Designing a minibinder against a SnoaL-like domain-containing protein

Target, a SnoaL-like domain-containing protein from Alphaproteobacteria: MSATEDAQVRHIYERWHATVTGQDLAGLMALYADHAVFESPTVLVQFPDRDEGILRGRSEIEQLFARNFTNLRKEFKELYRTGLFFSNGRHLTWEYPRLAPGGAQVDLFESMDIENGLIVYHRVYWGWQGLKALLSVRK

Starting binder, 76 residues: GLTPWQEDLLDRAASDAARRARRAMRRGEPEGVAAVERDFRTSLLVLSYFLFGDADPDDPDLEAALDRFRRKLAEQ

This is the structural model for those sequences.
């Protein structure tokens, strides 16, 4: 991994978390390529008419984050922002803490493909406890 | 407070938990309702990650969701 690639990945990681916790939608969307793809089981919860958990293009991704930012509770923003990530310069990944307060195992992992300093593919993986919770709220 | 969308989502989770608890009661499972409630508390923490960007087991909105589950269980 080159020093330039390392700097780009670190910038994306830091800006992504800062714009999410600060509810800065314009700043967040600037990190995504025009034709970026977002994949998460939460897409099926937020857009229940969809058959797959995929959003295609910055405009669709913006709709998801706009909803997430409407009433995000600021008192819960910082518990799980560890600052630790892994990358080879084109693929960025990080985990959230595996255990919630109270000891419950909550596994959550995010992955991004990065090209020319922009996110081109963003995947969110939910472990068993997360999927059970999401299934409990589907129609 | 919660948005209407967040309230609906937590209401659906409480309804699901109540259905699972009623099933455990009908089957006579020892501690079955308590086990469903513990599992529901875990689900609420996961959902608060999705809804609020963090998880706090002492969040008043999660306690309200637990009360919603208990009320739904008592209704049927």
């Amino acid at each position: 991994m080159s020093a330039t690639e390392d700097a780009q990945v670190r910038h994306i990681y830091e800006r992504w978390h800062a714009t999410v916790t600060g509810q800065d939608l314009a700043g967040l969307m600037a990190l995504y390529a025009d034709h970026a793809v977002f994949e998460s089981p939460t897409v099926l919860v937020q857009f229940p008419d969809r058959d797959e958990g995929i959003l295609r293009g910055r405009s669709e991704i913006e709709q998801l984050f706009a909803r997430n930012f409407t009433n995000l509770r600021k008192e819960f923003k910082e518990l799980y922002r560890t600052g630790l990530f892994f990358s080879n310069g084109r693929h960025l990944t990080w985990e959230y803490p595996r255990l919630a307060p109270g000891g419950a195992q909550v596994d959550l992992f995010e992955s991004m493909d990065i090209e020319n300093g922009l996110i081109v593919y963003h995947r969110v993986y939910w472990g068993w406890q997360g999927l059970k919770a999401l299934l409990s709220v589907r129609k | 407070g919660l948005t209407p969308w967040q309230e609906d989502l937590l209401d659906r989770a409480a309804s699901d938990a109540a259905r699972r608890a009623r099933r455990a009661m009908r089957r006579g499972e020892p501690e079955g309702v308590a086990a469903v409630e513990r599992d529901f508390r875990t689900s609420l923490l996961v959902l608060s990650y999705f809804l609020f960007g963090d998880a706090d087991p002492d969040d008043p909105d999660l306690e309200a969701a637990l009360d919603r589950f208990r009320r739904k269980l008592a209704e049927q």

The site combines the target's C-terminal helix, from Gln129 to Val137, with a largely hydrophobic surface around Val45, Tyr80, Val106 and Trp126, bordered by a loop carrying Arg73 and Lys77. The binder lays its second helix across this surface, presenting Val46, Leu47, Tyr49 and Phe50. Its first helix reaches target Gln46, Ser136 and Val137, while its Asp39 and Asp61 form salt bridges with target Lys132 and Arg73, respectively.

All structures and binding effects here are computed, and only experiments could confirm them. Each design adds a mutation to the reference, the best design so far, which is initially the starting binder.

1. F52Y ranks far worse than the reference. Binder Phe52, at the end of helix 2, rests against target Arg73. Tyrosine adds only a hydroxyl, yet the mutant cannot be placed reliably on the target. That hydroxyl may lack room or a hydrogen-bonding partner, but there are no dependable new contacts to check this against.

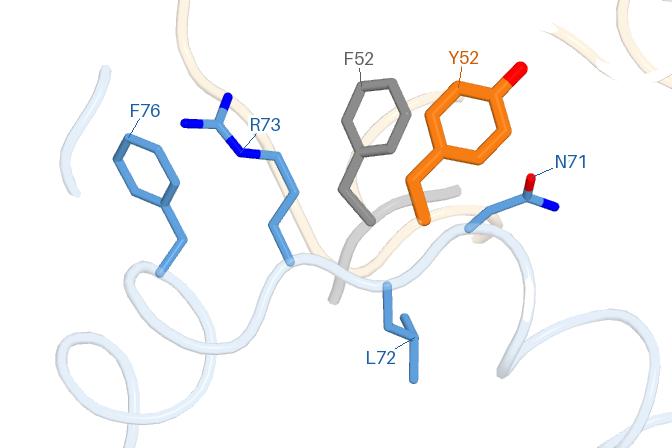
F52Y beside target Asn71, Leu72, Arg73 and Phe76, with the old side chain in gray, the new one in orange and the target's residues in blue. Throughout, dashed lines are the polar contacts of just the one model drawn; the discussion ignores those that don't recur across predictions.

2. With R12M, the predicted effect is strongly negative. Binder Arg12, on helix 1, lies against target Val137 and hydrogen-bonds to its backbone. Methionine retains a long, flexible side chain but cannot donate that bond. Its loss may contribute, although the mutant's binding geometry is too uncertain to say.

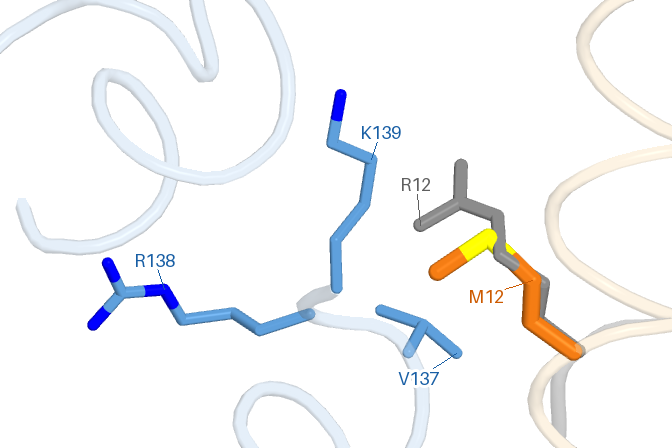
R12M, laid onto the earlier design's pose, with target Val137, Arg138 and Lys139.

3. Q6F scores below the reference. Binder Gln6, on helix 1, only grazes target Asn71, and phenylalanine finds no consistent partner. Elsewhere, binder Leu47 gains contact with target Val45 and Trp126, while binder Val46 loses Trp126 and Gly130. A hydrophobic ring seems to offer nothing at this polar edge, and the rearranged packing may add a cost.

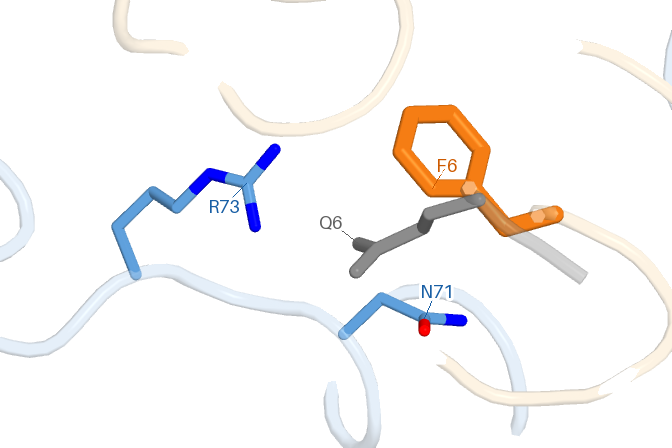
Q6F with target Asn71 and Arg73.

4. F50G ranks about level with the reference and is not kept. Binder Phe50, on helix 2, contacts target Thr42, Val45, Gln46 and Trp126, whereas glycine just brushes Leu108 and Trp126. Removing so much side chain would usually be costly. Neighbours may compensate, since binder Leu51 now reaches target Thr42 and binder Leu47 reaches target Leu134, or the ring may contribute less than its contacts suggest.

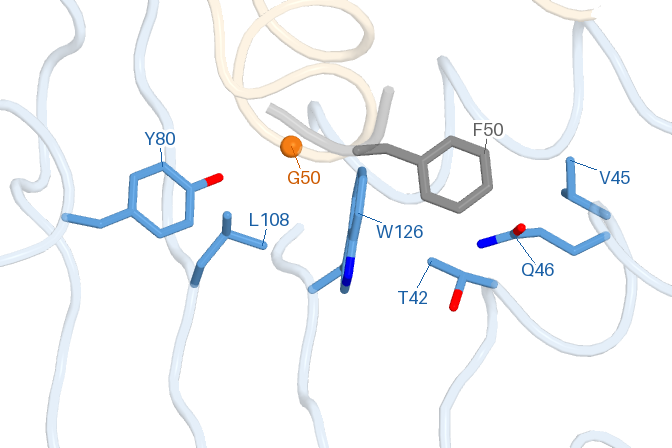
F50G among target Thr42, Val45, Gln46, Tyr80, Leu108 and Trp126.

5. L9I leaves predicted binding essentially unchanged, so the reference stands. Both isomers sit against target Val137 from binder helix 1. Binder Phe52 gains a backbone hydrogen bond with target Arg73, while binder Tyr49 and Ala55 lose target Tyr80. Either aliphatic shape appears adequate for this small hydrophobic contact.

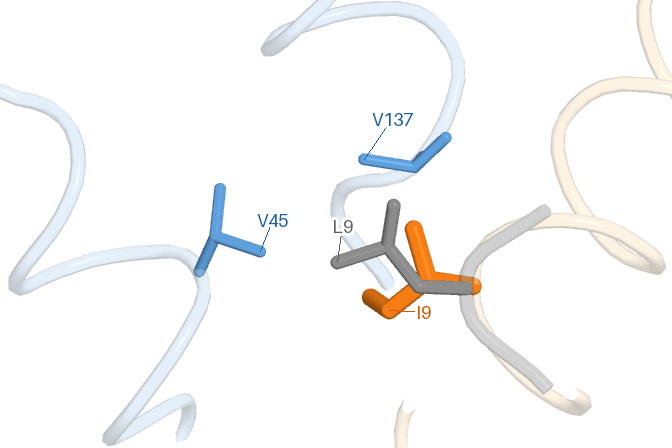
L9I with target Val45 and Val137.

6. R12E is predicted to bind more weakly. Glutamate still touches target Val137, but the hydrogen bond to its backbone is gone, and binder Val46 loses target Trp126 and Gly130. A negative charge might seem suited to nearby target Arg138 and Lys139. Taken with methionine, however, the result suggests that arginine's ability to donate a hydrogen bond matters more.

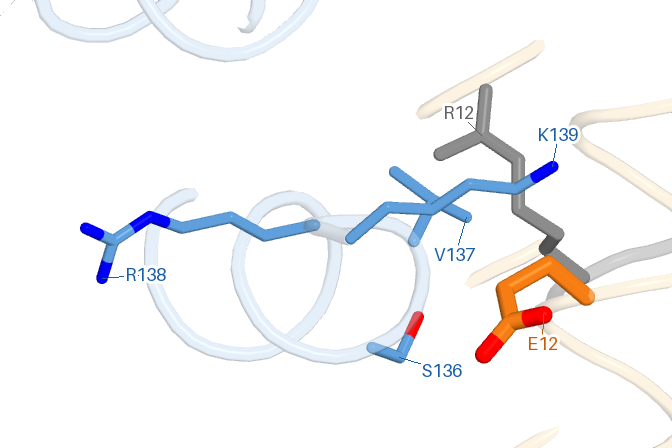
R12E alongside target Ser136, Val137, Arg138 and Lys139.

7. A13V ranks worse than the reference. Binder Ala13, on helix 1, makes only glancing contact with target Ser136 and Val137, and the valine design has no well-defined placement. The branched side chain may crowd the target's helix, or its lower helical propensity may unsettle the binder's own.

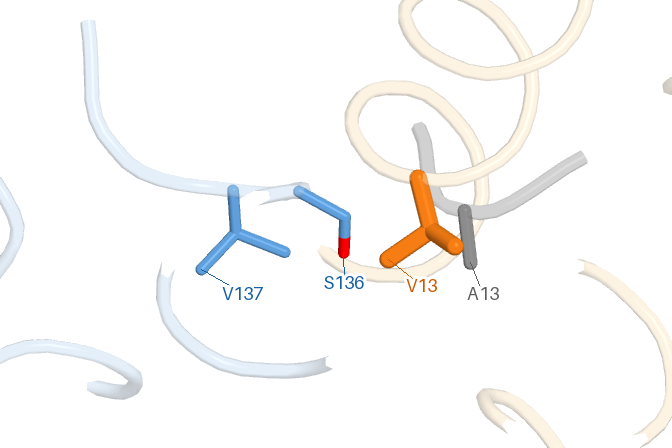
A13V with target Ser136 and Val137.

8. For Q6N, the predicted effect is negative. Shortening the amide side chain removes the faint contact with target Asn71 and supplies no lasting replacement. Binder Leu47 and Phe50 gain some packing, but binder Val46 again loses target Trp126 and Gly130. Glutamine's reach may be useful, though such a marginal contact hardly explains the outcome.

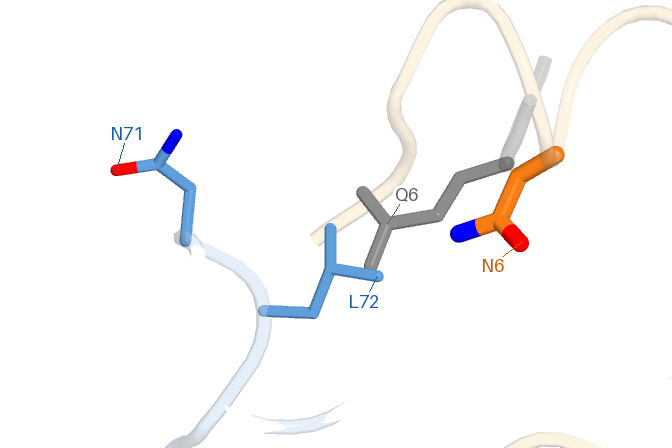
Q6N near target Asn71 and Leu72.

9. D16H is predicted to bind worse. Binder Asp16 meets target Ser136 from helix 1, and histidine preserves that contact. Gains and losses occur elsewhere, including lost packing between binder Arg12 and target Val137. One possibility is that aspartate's charge suits the target's basic C-terminal region, even without a direct salt bridge.

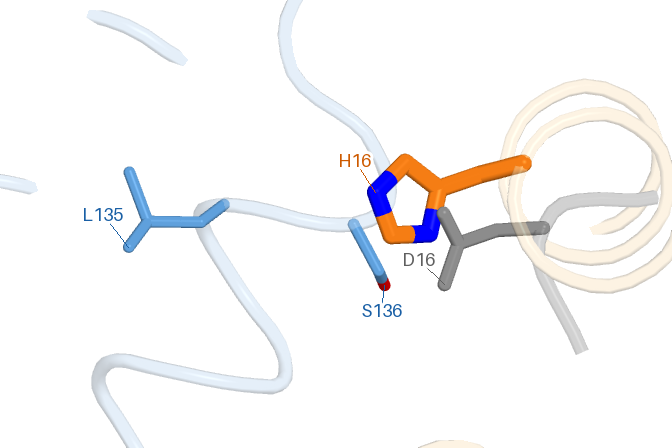
D16H with target Leu135 and Ser136.

10. D16S scores below the reference. Serine also maintains the contact with target Ser136, so histidine's bulk cannot account for both results. Binder Gln6 gains a hydrogen bond to target Asn71, but binder Asp54 leaves target Lys77 and approaches the similarly charged Glu75. The missing carboxylate at binder position 16 is a plausible common cause.

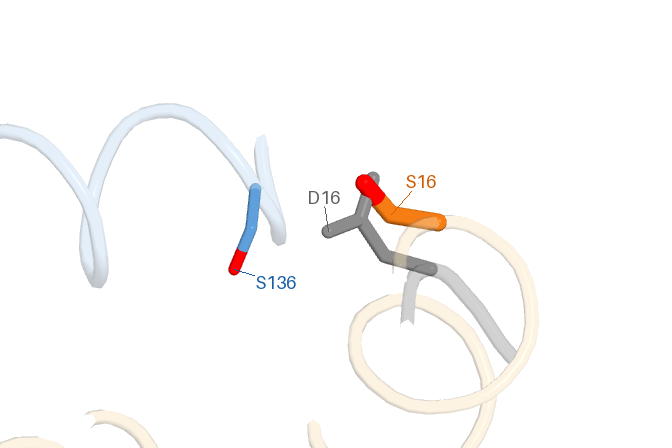
D16S beside target Ser136.

11. A13Y ranks far worse than the reference. Where alanine just skims target Ser136 and Val137, tyrosine yields no trustworthy bound arrangement. The penalty grows from valine to tyrosine, which suggests that this face of binder helix 1 has room for only a small residue.

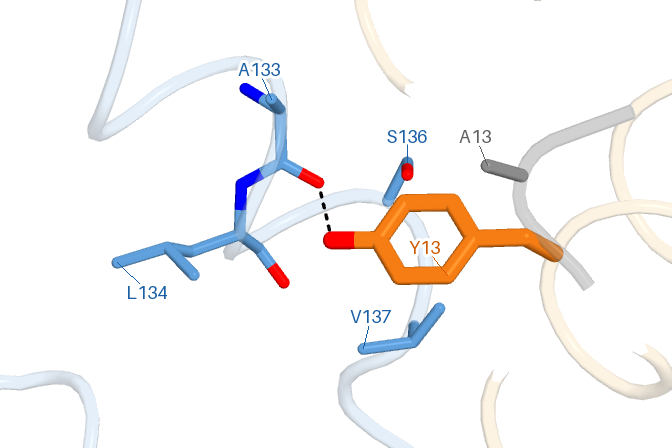
A13Y with target Ala133, Leu134, Ser136 and Val137.

12. V46L is predicted to bind more tightly and becomes the reference. Binder Val46, central to helix 2, contacts target Val106, Trp126, Gly130 and Ala133. Leucine retains Val106 and Gly130 and trades the others for Gln129. Its longer reach probably fits better over target Gly130, where the absence of a side chain leaves space, and leucine also favors a helix more than valine does.

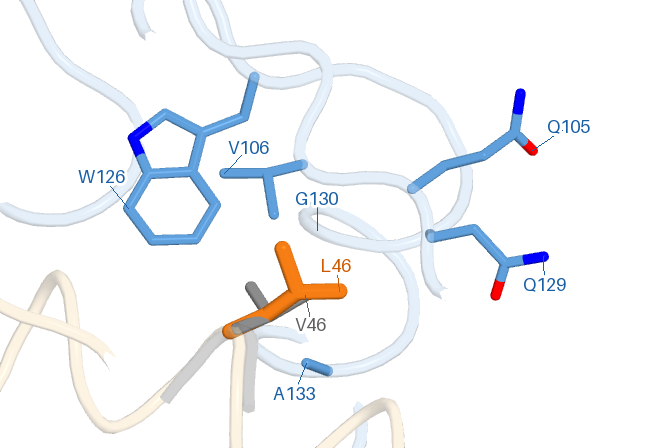
V46L among target Gln105, Val106, Trp126, Gln129, Gly130 and Ala133.

13. F50I scores above the reference and is carried forward with V46L. Phenylalanine spans target Thr42, Val45, Gln46 and Trp126, while isoleucine here keeps Thr42 and Trp126. On helix 1, binder Trp5 now touches target Asn71 and binder Gln6 hydrogen-bonds to its backbone. Given glycine's neutral result, the ring seems dispensable, and a compact aliphatic group may preserve useful packing while letting the binder settle more comfortably.

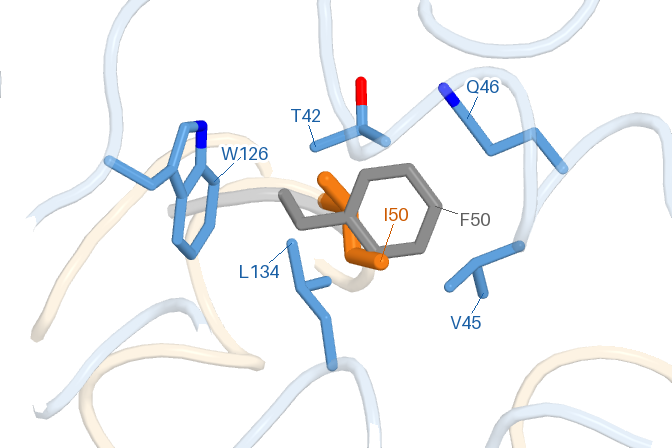
F50I with target Thr42, Val45, Gln46, Trp126 and Leu134.

14. G53D has a strongly negative predicted effect. Binder Gly53, in the loop after helix 2, lies just within reach of target Leu72, Phe76 and Tyr80. The mutant's position on the target is uncertain. Aspartate may push a charge against these hydrophobic residues, or the turn may need a backbone conformation that glycine adopts more readily.

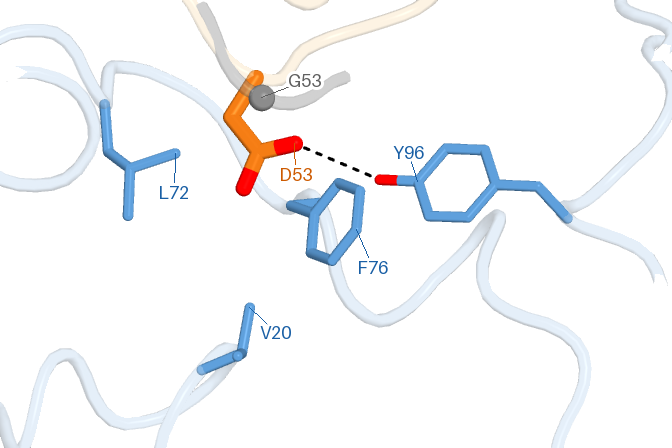
G53D with target Val20, Leu72, Phe76 and Tyr96.

15. L51Y scores far below the reference. Binder Leu51, on helix 2, has only slight contact with target Asn71. Tyrosine hydrogen-bonds to target Thr42 and leans on target Gln46 and Leu134, but the binder shifts and its Tyr49 loses target Leu108. The larger ring apparently makes its contacts at the expense of the overall fit.

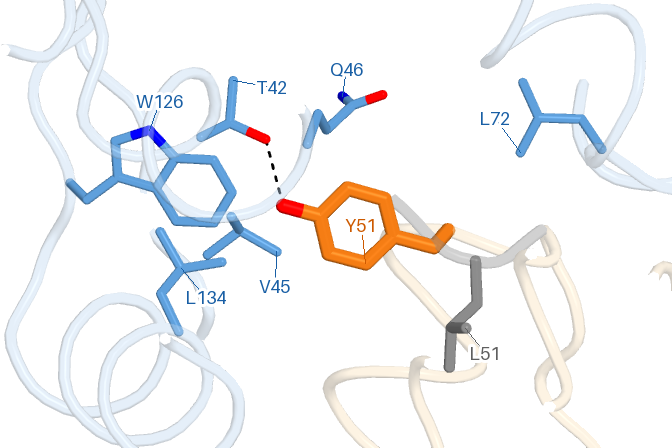
L51Y among target Thr42, Val45, Gln46, Leu72, Trp126 and Leu134.

16. D16N is predicted to bind much more weakly. Aspartate's contact with target Ser136 becomes a hydrogen bond to that residue's backbone. The binder moves, losing the packing of its Arg12 against target Val137 and its Leu46 against target Val106. Asparagine is nearly the same size as aspartate, which supports a role for charge, although charge alone does not explain why this drop is larger than those for histidine and serine.

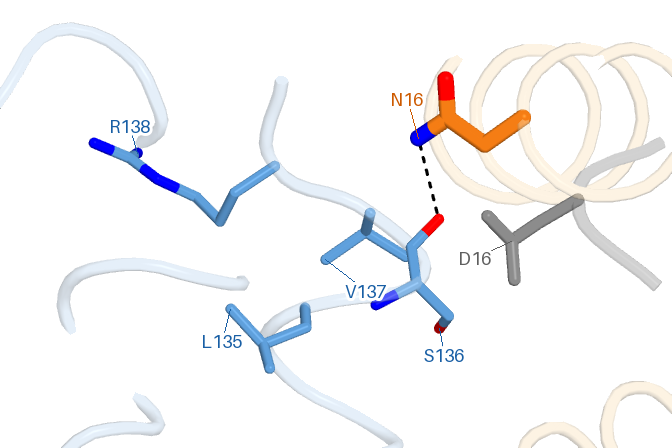
D16N alongside target Leu135, Ser136, Val137 and Arg138.

17. L46G ranks far worse than the reference. Leucine's packing against target Val106, Gln129 and Gly130 gives way to faint contact with Gln129 and Ala133. The binder changes position, and its Gln6 loses the hydrogen bond to target Asn71. Glycine probably leaves a central gap and loosens helix 2, in contrast to its earlier tolerance at binder position 50.

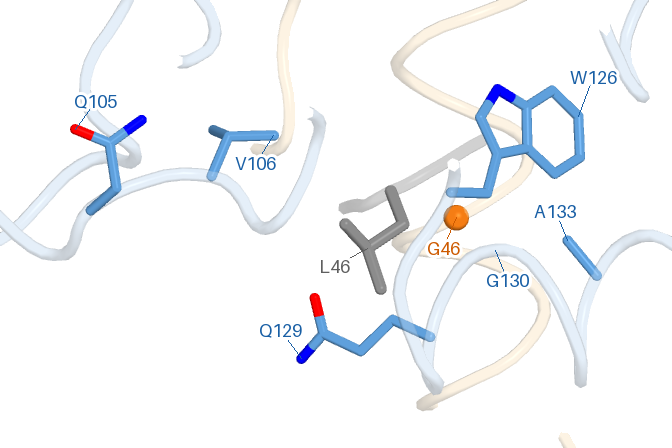
L46G with target Gln105, Val106, Trp126, Gln129, Gly130 and Ala133.

18. Y49F is predicted to bind better and joins V46L and F50I in the reference. Both rings project from binder helix 2 onto target Tyr80, Val106, Leu108 and Trp126. Binder Trp5 and Gln6 lose target Asn71, so added contacts do not explain the gain. More likely, removing the hydroxyl avoids the cost of stripping water from a polar group in a hydrophobic pocket.

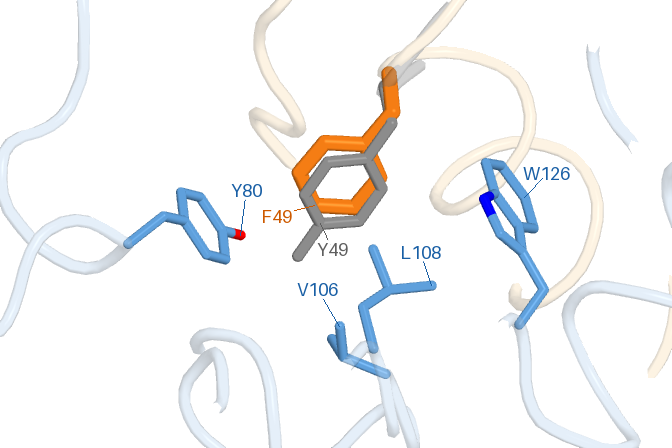
Y49F among target Tyr80, Val106, Leu108 and Trp126.

19. W5F scores far below the reference. Near the start of binder helix 1, either ring contacts target Gln46. The losses appear on helix 2, where binder Thr42 parts from target Gln129 and binder Phe49 from target Tyr80 and Trp126. The larger indole may help hold the binder at an angle that seats those distant residues.

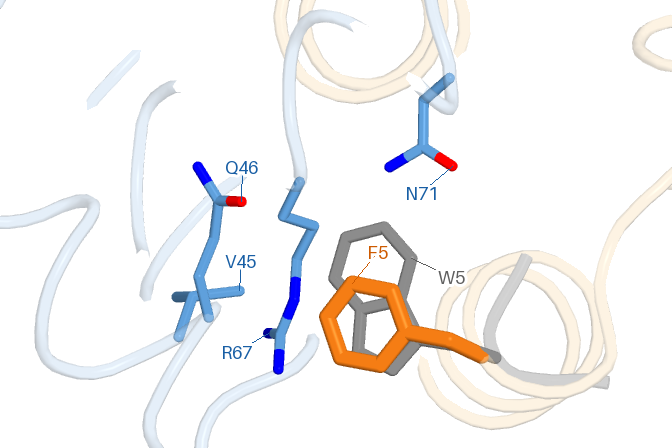
W5F with target Val45, Gln46, Arg67 and Asn71.

The best design carries V46L, F50I and Y49F. It ranks far better than the starting binder, and its interface is predicted with confidence.

Final binder: GLTPWQEDLLDRAASDAARRARRAMRRGEPEGVAAVERDFRTSLLLLSFILFGDADPDDPDLEAALDRFRRKLAEQ

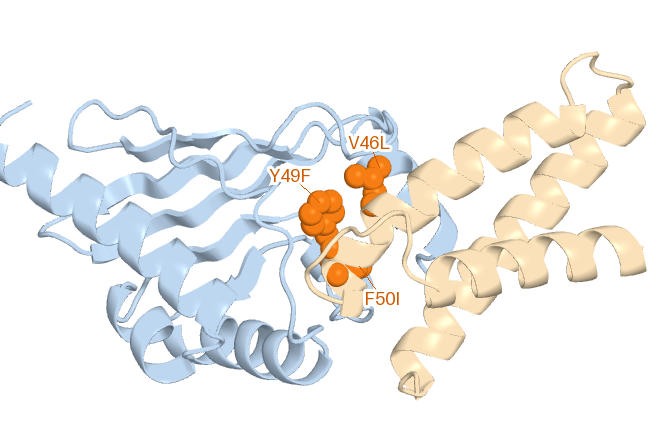
The whole final complex, with the target in pale blue, the binder in pale orange and the side chains changed by V46L, Y49F and F50I as orange spheres.

The predictions favor a closely fitted hydrophobic face on binder helix 2. That means leucine at 46 over target Val106 and Gly130, phenylalanine at 49 against target Tyr80, Leu108 and Trp126, and a compact aliphatic residue, isoleucine, at 50 against target Thr42 and Trp126. Binder Leu47 extends this face to target Ala133, Leu134 and Val137. On helix 1, they favor tryptophan at 5, glutamine at 6, leucine or isoleucine at 9, a hydrogen-bonding arginine at 12 and aspartate at 16.

Around the rim, the final model pairs binder Asp39 with target Lys132, binder Asp56 with target Lys77, and binder Asp59 and Asp61 with target Arg73, although no mutation tests these salt bridges. The predictions argue against enlarging binder Ala13, putting aspartate in place of Gly53, introducing tyrosine at 51 or 52, neutralizing Asp16 or removing the side chain at 46.